Biochemist: The target is 8-oxo-dGTP diphosphatase 1 from Hyphomicrobiales: MTRSPIAAAGGILTRSGPQPLIALVQRRRDDVWVLPKGKLEAGEQPIEAAVREVKEETGHDVAVHEFLGVISYQSFGTPKIARFWRMTPIGSAVQPPTPDIRDVTWLPLPRAIETLTQLHEKLFLESVAAQVTAAVGWPRRLFASAATDAGSMLSSRRSA

The starting binder is this nanobody: QVQLQESGGGLVQPGGSLRLSCAASGSISNVFMIGWYRQAPGKQREPVAISYSDGSTSYAEPVKGRFTISRDNAQNKVYLQMNSLKPEDTAVYYCWLLRPGEETPSWGQGTQVTVSS

Predicted structure:
Amino acid sequence: MTRSPIAAAGGILTRSGPQPLIALVQRRRDDVWVLPKGKLEAGEQPIEAAVREVKEETGHDVAVHEFLGVISYQSFGTPKIARFWRMTPIGSAVQPPTPDIRDVTWLPLPRAIETLTQLHEKLFLESVAAQVTAAVGWPRRLFASAATDAGSMLSSRRSA
Amino acid sequence: QVQLQESGGGLVQPGGSLRLSCAASGSISNVFMIGWYRQAPGKQREPVAISYSDGSTSYAEPVKGRFTISRDNAQNKVYLQMNSLKPEDTAVYYCWLLRPGEETPSWGQGTQVTVSS
């Protein structure tokens, strides 16, 4: 019997400040630290699920920014695909996390990568780290063509 | 993608009011989220107000009780009513929206709001 992959969605929830902080959530059932995400509900688009799951798991309403990418992984023997957007909270938490979440923490990006329990999430967050860091100044412009990445090698010593 | 154009910015005294308008080049009746961001000089961009598809709204703490988001789906416009303005509200204000089938929000070009004596 072929297992169909489960669609999930979530957010890289960043808080502005001198350095951006990333929200991680701790699952109550096994105490692992993960990115906020969950399964799509019937009729739900991935971005809808991402916003809902981030609110359920962190307590924040959010504004949505760019799409960051996809993780493909296994959960309890079932393949899953999770899509992630960069998000920012709007206001303070408006509700507690759902009961299956033990804790929510906010960490600088390197510490968030270290703290994530699962390798596939560590690798994903590493792969988008530069993108997340650069986007702190959003909206830069509507141009994605500010590709001074060669120039930003020197600038990244100032901005990274 | 829908094109968005903000208007209604300007110079206003502290305690005053402004109403920002955002005109969309297409229908906004099917959007998930539509709202306003701002960026003050020397600060990071921040969300200000969001209207969700279920009719609910969310506001950043510094503007709660002073700002009201609303929309007119028939005219494809969204508004930000800003009352009791303070100097710290000085910023460029951007509107944005996200449709269910889109992965990336559509953004406006921004309108300047300056609160100064």
């Amino acid at each position: 019997m072929t297992r169909s992959p489960i669609a999930a969605a979530g957010g890289i929830l960043t808080r502005s400040g001198p350095q951006p902080l990333i929200a991680l959530v701790q699952r109550r059932r096994d105490d692992v630290w993960v990115l906020p995400k969950g399964k799509l509900e019937a009729g739900e688009q991935p971005i809808e699920a991402a916003v809902r799951e981030v609110k359920e798991e962190t307590g924040h309403d959010v504004a949505v920014h760019e799409f960051l990418g996809v993780i493909s992984y296994q959960s309890f023997g079932t393949p899953k695909i999770a899509r992630f957007w960069r998000m920012t909270p709007i206001g303070s938490a408006v509700q507690p996390p759902t009961p299956d979440i033990r804790d929510v923490t906010w960490l600088p990006l390197p510490r968030a990568i270290e703290t994530l329990t699962q390798l596939h999430e560590k690798l994903f967050l590493e792969s988008v780290a530069a993108q997340v860091t650069a986007a702190v100044g959003w909206p830069r412009r509507l141009f994605a063509s500010a590709a001074t990445d060669a120039g930003s090698m020197l600038s990244s010593r100032r901005s990274a | 993608q829908v094109q968005l154009q903000e208007s209604g910015g300007g110079l206003v005294q502290p305690g005053g009011s402004l109403r920002l308008s955002c005109a969309a080049s297409g229908s906004i009746s099917n959007v998930f989220m539509i709202g306003w961001y701002r960026q003050a000089p020397g600060k990071q961009r921040e969300p200000v107000a969001i209207s969700y598809s279920d009719g609910s709204t969310s506001y950043a703490e510094p503007v709660k009780g002073r700002f009201t988001i609303s929309r007119d789906n028939a005219q494809n416009k969204v508004y930000l009513q800003m009352n009791s303005l303070k100097p710290e509200d000085t910023a460029v204000y951007y509107c944005w929206l996200l449709r269910p089938g889109e992965e990336t929000p559509s953004w406006g070009q921004g309108t300047q709001v300056t609160v100064s004596s």

Numbering runs sequentially along each chain, without an antibody scheme. How does the binder sit?

Structural biologist: All structures and outcomes here are computed predictions, untested by experiment. The binder's Phe32, in CDR1, rests on the target's helical Ile47 and Glu48. Its Met33, Tyr37, Trp96, Leu98 and Pro105 cover a target strand along Ala63, Val64 and His65, while its Pro47 and Ile50 meet target Ala63 and Ile90. In CDR3, Glu103 forms a salt bridge with target Arg83.

Biochemist: What happens on changing the binder's phenylalanine 32 to aspartate?

Structural biologist: The modelled interaction gets weaker, so the starting design remains the parent, the one we build on. This candidate cannot be placed reliably. Aspartate probably covers target Ile47 poorly compared with the ring, and brings a negative charge near target Glu48.

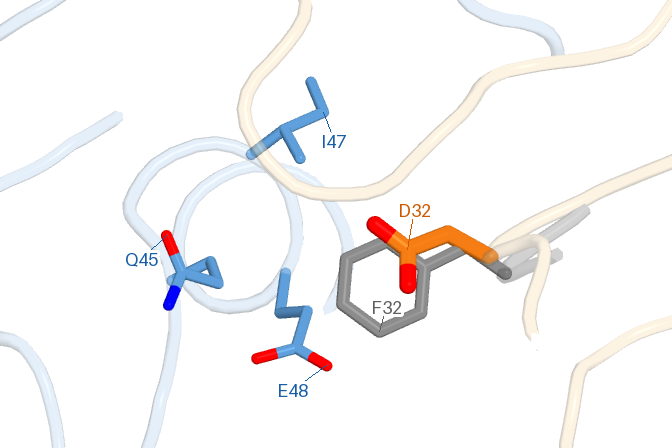
Phenylalanine 32 to aspartate is overlaid on the parent's pose, with the old side chain gray, the new one orange, and target Gln45, Ile47 and Glu48 blue. Throughout, dashed lines are the polar contacts of just the one model drawn; the discussion ignores those that don't recur across predictions.

Biochemist: And isoleucine 50 to arginine, in CDR2?

Structural biologist: That is predicted to be damaging, and the parent stays. Isoleucine lies against target Ala63 and Ile90. The candidate's placement is uncertain, but a long, charged side chain plausibly suits that nonpolar patch badly.

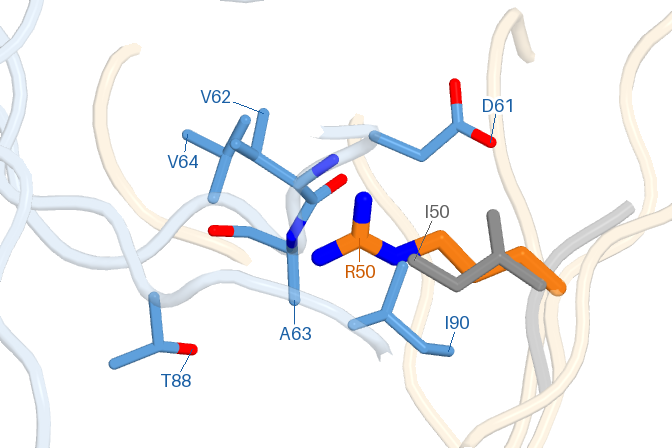
Isoleucine 50 to arginine is overlaid on the parent's pose near target Asp61, Ala63 and Ile90.

Biochemist: What about combining tyrosine 52 to arginine, tyrosine 59 to phenylalanine and leucine 98 to phenylalanine?

Structural biologist: The set is predicted to be tolerated, with no clear gain, and is not kept. Arg52 forms a salt bridge with target Asp61, which tyrosine only grazes. Phe59 stays peripheral, and Phe98 meets target Ile47 and Val64 as leucine does. However, the binder's Glu103 loses its bridge to target Arg83 and its packing against Trp85, so gains and losses may cancel.

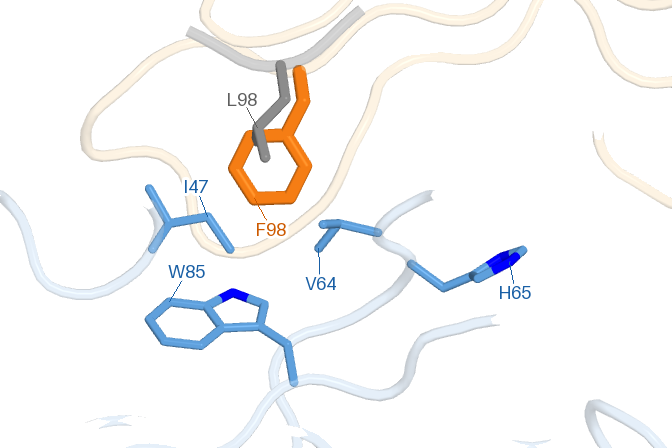
Leucine 98 to phenylalanine is shown with target Ile47, Val64, His65 and Trp85.

Biochemist: How does tyrosine 52 to arginine fare alone?

Structural biologist: The modelled interaction gets stronger, and this candidate becomes the parent. Glancing contacts with target Asp61, Val62 and Ile90 give way to the Asp61 salt bridge, although the binder's Met33 loosens from target Val64. Charge pairing probably explains the gain, which one or both accompanying edits apparently offset in the previous candidate.

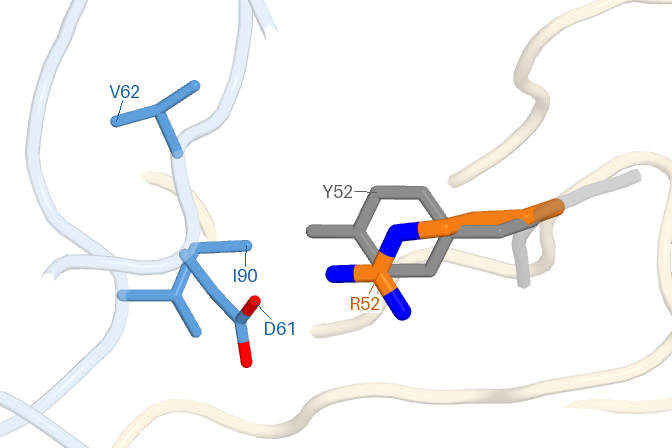
Tyrosine 52 to arginine appears beside target Asp61, Val62 and Ile90.

Biochemist: What does phenylalanine 32 to arginine do?

Structural biologist: It makes the modelled interaction much weaker and is dropped. The parent's ring covers target Ile47, Glu48 and Val51, whereas this candidate has no dependable pose. Arginine could in principle pair with Glu48, but covering the helix's nonpolar surface seems to matter more.

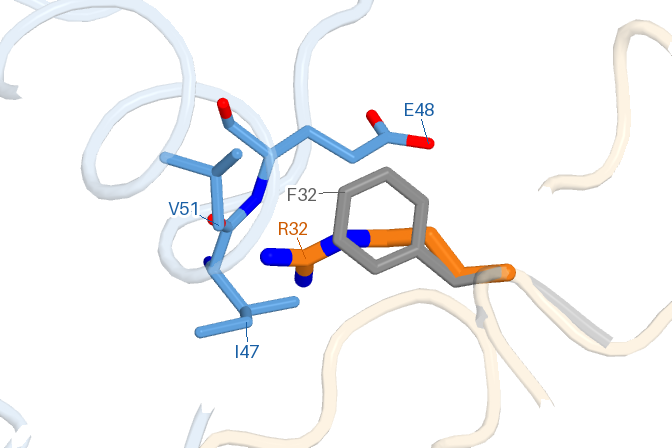
Phenylalanine 32 to arginine is overlaid on the parent's pose beside target Ile47, Glu48 and Val51.

Biochemist: And phenylalanine 32 to leucine?

Structural biologist: This is predicted to be severely damaging, so Phe32 stays. No trustworthy placement emerges to compare with the ring's seat on the target helix. Since leucine is also hydrophobic, I infer that size or flatness matters here too.

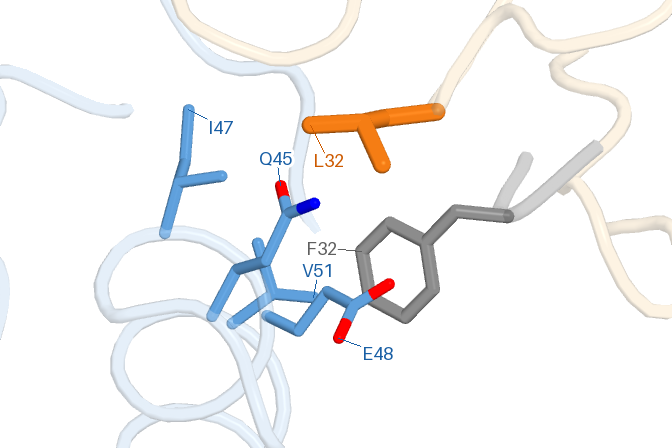
Phenylalanine 32 to leucine is shown with target Gln45, Ile47, Glu48 and Val51.

Biochemist: Next door, what about methionine 33 to glutamine?

Structural biologist: The edit is predicted to be advantageous and joins the parent. Methionine only brushes target Val51, Val62 and Val64, while glutamine hydrogen-bonds to the backbone of Val62 and Val64. Its amide can both donate and accept, which probably suits an exposed strand backbone. Relative to the parent, binder Tyr37 also gains a hydrogen bond to target His65, and binder Trp96 settles against Val64.

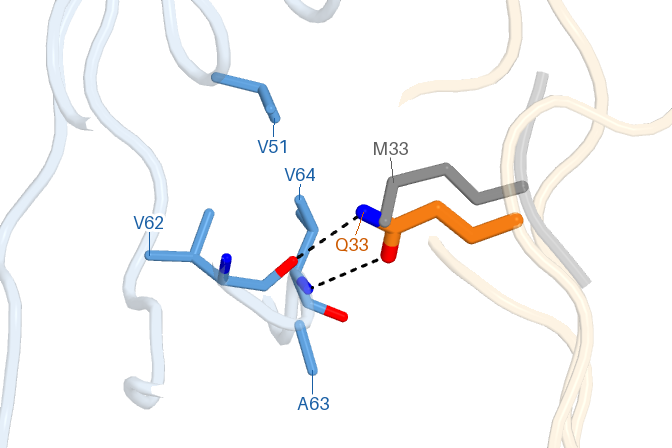
Methionine 33 to glutamine appears with target Val51, Val62, Ala63 and Val64.

Biochemist: What follows from proline 105 to leucine, in CDR3?

Structural biologist: The modelled interaction gets weaker, and proline is retained. Either residue contacts target His65, but the binder shifts and its Pro47 loses contact with target Thr88. Proline's restricted backbone may help hold the loop in a useful shape.

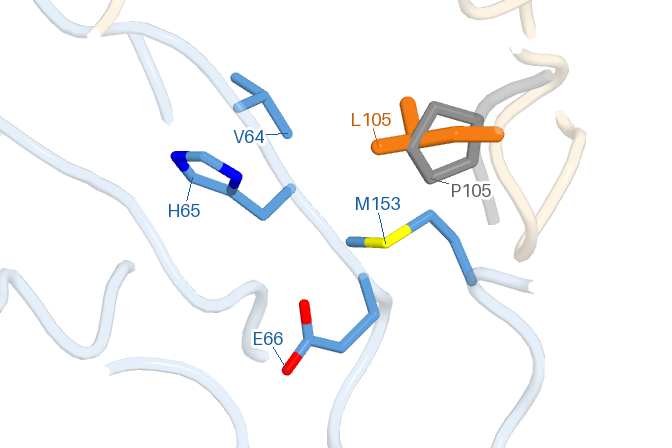
Proline 105 to leucine is shown near target Val64, His65 and Glu66, with the parent overlaid on the new pose.

Biochemist: And tryptophan 96 to leucine?

Structural biologist: A stronger modelled interaction makes this the new parent. Tryptophan presses on target Val64, whereas leucine only skims Val64 and His65. The binder's Arg52 trades its Asp61 bridge for a hydrogen bond to the target's Val62 backbone, and its Glu103 gains the bridge to target Arg83. Hydrogen bonds from binder Gln33 to Val62 and binder Tyr37 to His65 disappear. These mixed changes do not clearly explain the gain.

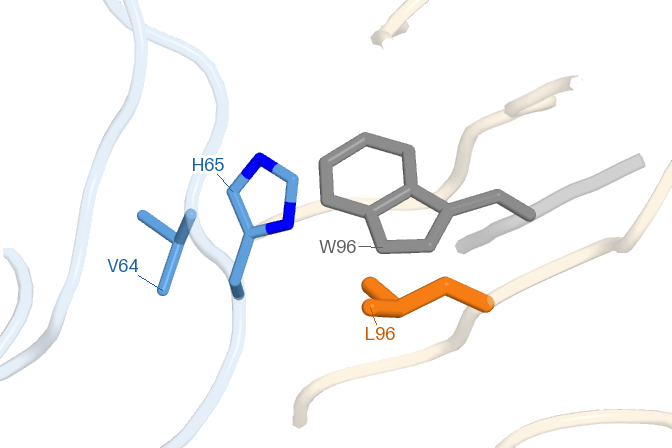
Tryptophan 96 to leucine is shown beside target Val64 and His65.

Biochemist: How about glutamine 33 to isoleucine?

Structural biologist: The modelled interaction gets far weaker, so glutamine stays. In the parent it lies against target Val64 and hydrogen-bonds to its backbone. Isoleucine's side chain cannot make that bond, a likely cause, though the candidate's pose is too uncertain to read.

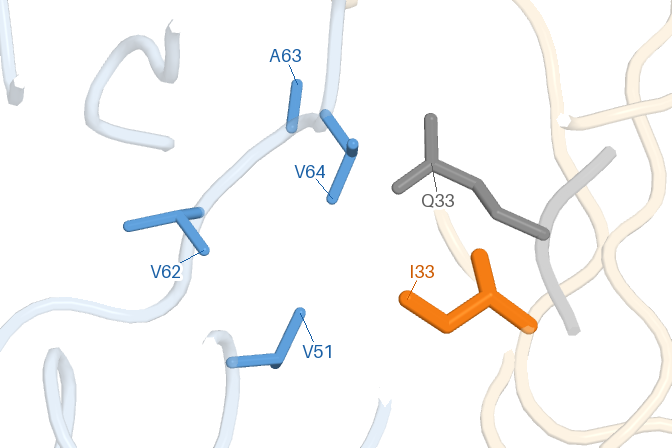
Glutamine 33 to isoleucine appears with target Val51, Val62, Ala63 and Val64.

Biochemist: Suppose isoleucine 50 to leucine, arginine 52 to proline and serine 58 to lysine come together?

Structural biologist: The modelled interaction is about unchanged, and the parent stands. The pose moves, with Leu50 still on target Ala63 and Ile90. Pro52 gives up arginine's bond to target Val62 and finds no consistent partner. Lys58 keeps serine's contact with Ile90 and adds a salt bridge to target Asp61, which may compensate, though the effects cannot be separated.

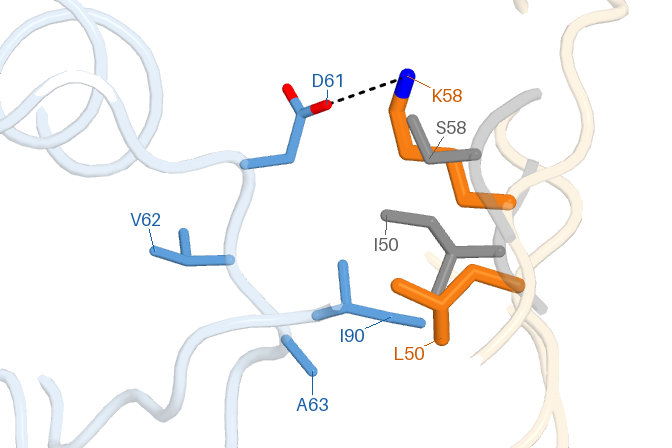
Isoleucine 50 to leucine and serine 58 to lysine are shown with target Asp61, Val62, Ala63 and Ile90.

Biochemist: What about phenylalanine 32 to isoleucine?

Structural biologist: It is predicted to be very damaging and is set aside. Isoleucine still meets target Ile47 and Glu48, but loses Val51 as the binder shifts. A shorter, branched side chain apparently cannot span the helix surface as the ring does.

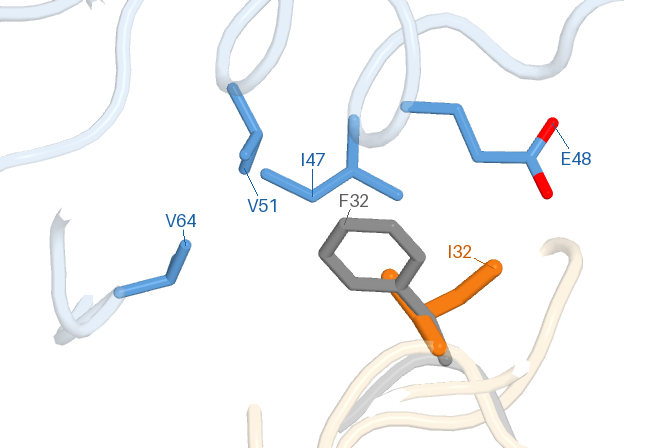
Phenylalanine 32 to isoleucine appears beside target Ile47, Glu48, Val51 and Val64.

Biochemist: And arginine 52 to tryptophan?

Structural biologist: The modelled interaction becomes much weaker, leaving the parent in place. Tryptophan lies against target Val51 and Ile90, and binder Gln44 gains a hydrogen bond to target Arg86, but arginine's bond to the Val62 backbone is gone. The tolerated candidate containing Pro52 also lacks that bond, so tryptophan's rigid bulk may be part of the problem.

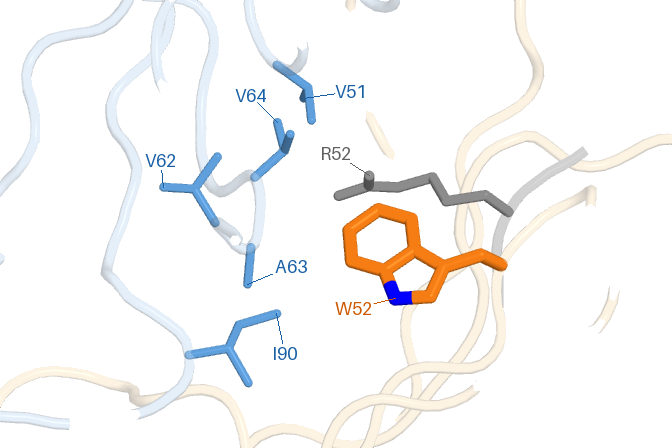
Arginine 52 to tryptophan is shown with target Val51, Val62 and Ile90.

Biochemist: How does proline 105 to methionine fare?

Structural biologist: That edit is predicted to be damaging and is not carried forward. Proline touches target His65 and Glu66 in this parent, while methionine touches Val64 and His65. As with leucine, packing persists, again suggesting that proline's shape or rigidity counts.

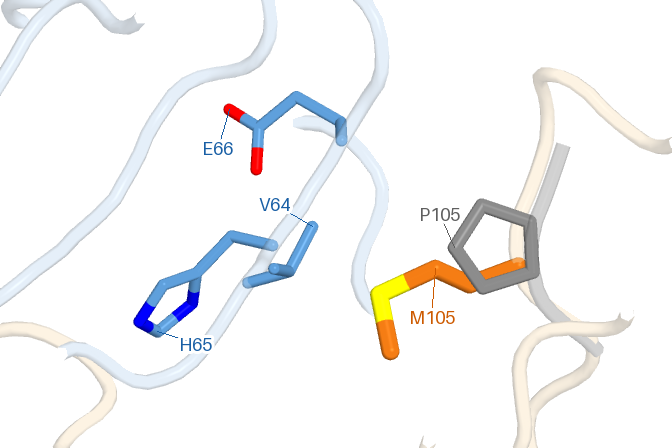
Proline 105 to methionine is shown near target Val64, His65 and Glu66, with the parent overlaid on the new pose.

Biochemist: What about serine 58 to proline, leucine 98 to valine and arginine 99 to tyrosine together?

Structural biologist: The combination is predicted to be advantageous, and all three are kept. Pro58 adds target Asp61 to serine's contact with Ile90, and Val98 preserves leucine's contacts with target Ile47 and Val64. Tyr99 grazes Ile47, whereas arginine has no stable partner. The binder's Arg52 also comes to rest on target Val51. The overall fit may be closer, but no single edit can take the credit.

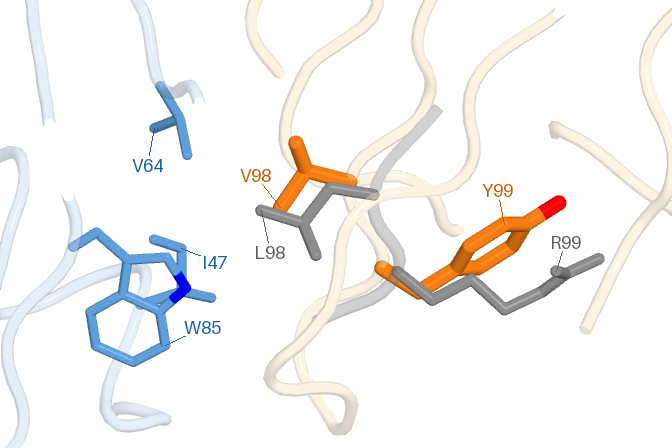
Leucine 98 to valine and arginine 99 to tyrosine appear with target Ile47, Val64 and Trp85.

Biochemist: Which design comes out best overall?

Structural biologist: It is that last candidate: QVQLQESGGGLVQPGGSLRLSCAASGSISNVFQIGWYRQAPGKQREPVAISRSDGSTPYAEPVKGRFTISRDNAQNKVYLQMNSLKPEDTAVYYCLLVYPGEETPSWGQGTQVTVSS

It carries Gln33, Arg52, Pro58, Leu96, Val98 and Tyr99. Its modelled interaction is far stronger than the starting design's, and its interface is predicted with confidence.

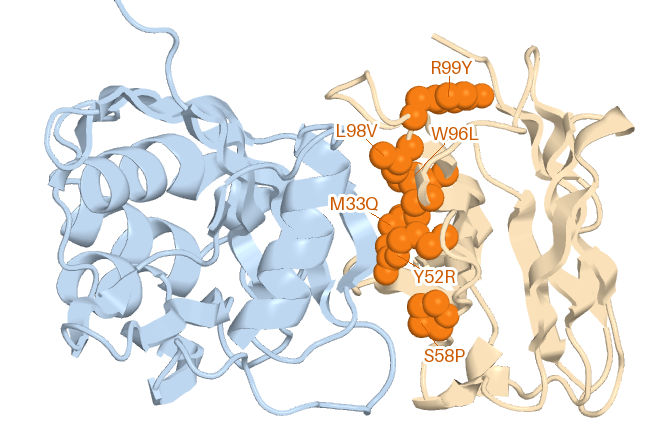
The final complex shows the target in pale blue and the binder in pale orange, with side chains that differ from the start as orange spheres.

Biochemist: So what does this target want from a binder?

Structural biologist: The predictions favor phenylalanine at binder position 32, spanning target Ile47, Glu48 and Val51. They favor polar side chains that reach the target strand's backbone, Gln33 to Val64 and Arg52 to Val62, beside a nonpolar residue at 50 covering target Ala63 and Ile90. In CDR3 they prefer leucine to tryptophan at 96, and proline at 105. Pro58, Val98 and Tyr99 are supported only as a group. The binder's Tyr37 on the strand and Glu103 at target Arg83 and Trp85 also form part of the interface, though no edit tests them.

The predictions argue against charged or aliphatic replacements at binder position 32, isoleucine at 33, arginine at 50, tryptophan at 52, and leucine or methionine at 105. Overall, they favor well-shaped hydrophobic cover for the target's nonpolar side chains, with hydrogen-bonding partners for its exposed backbone.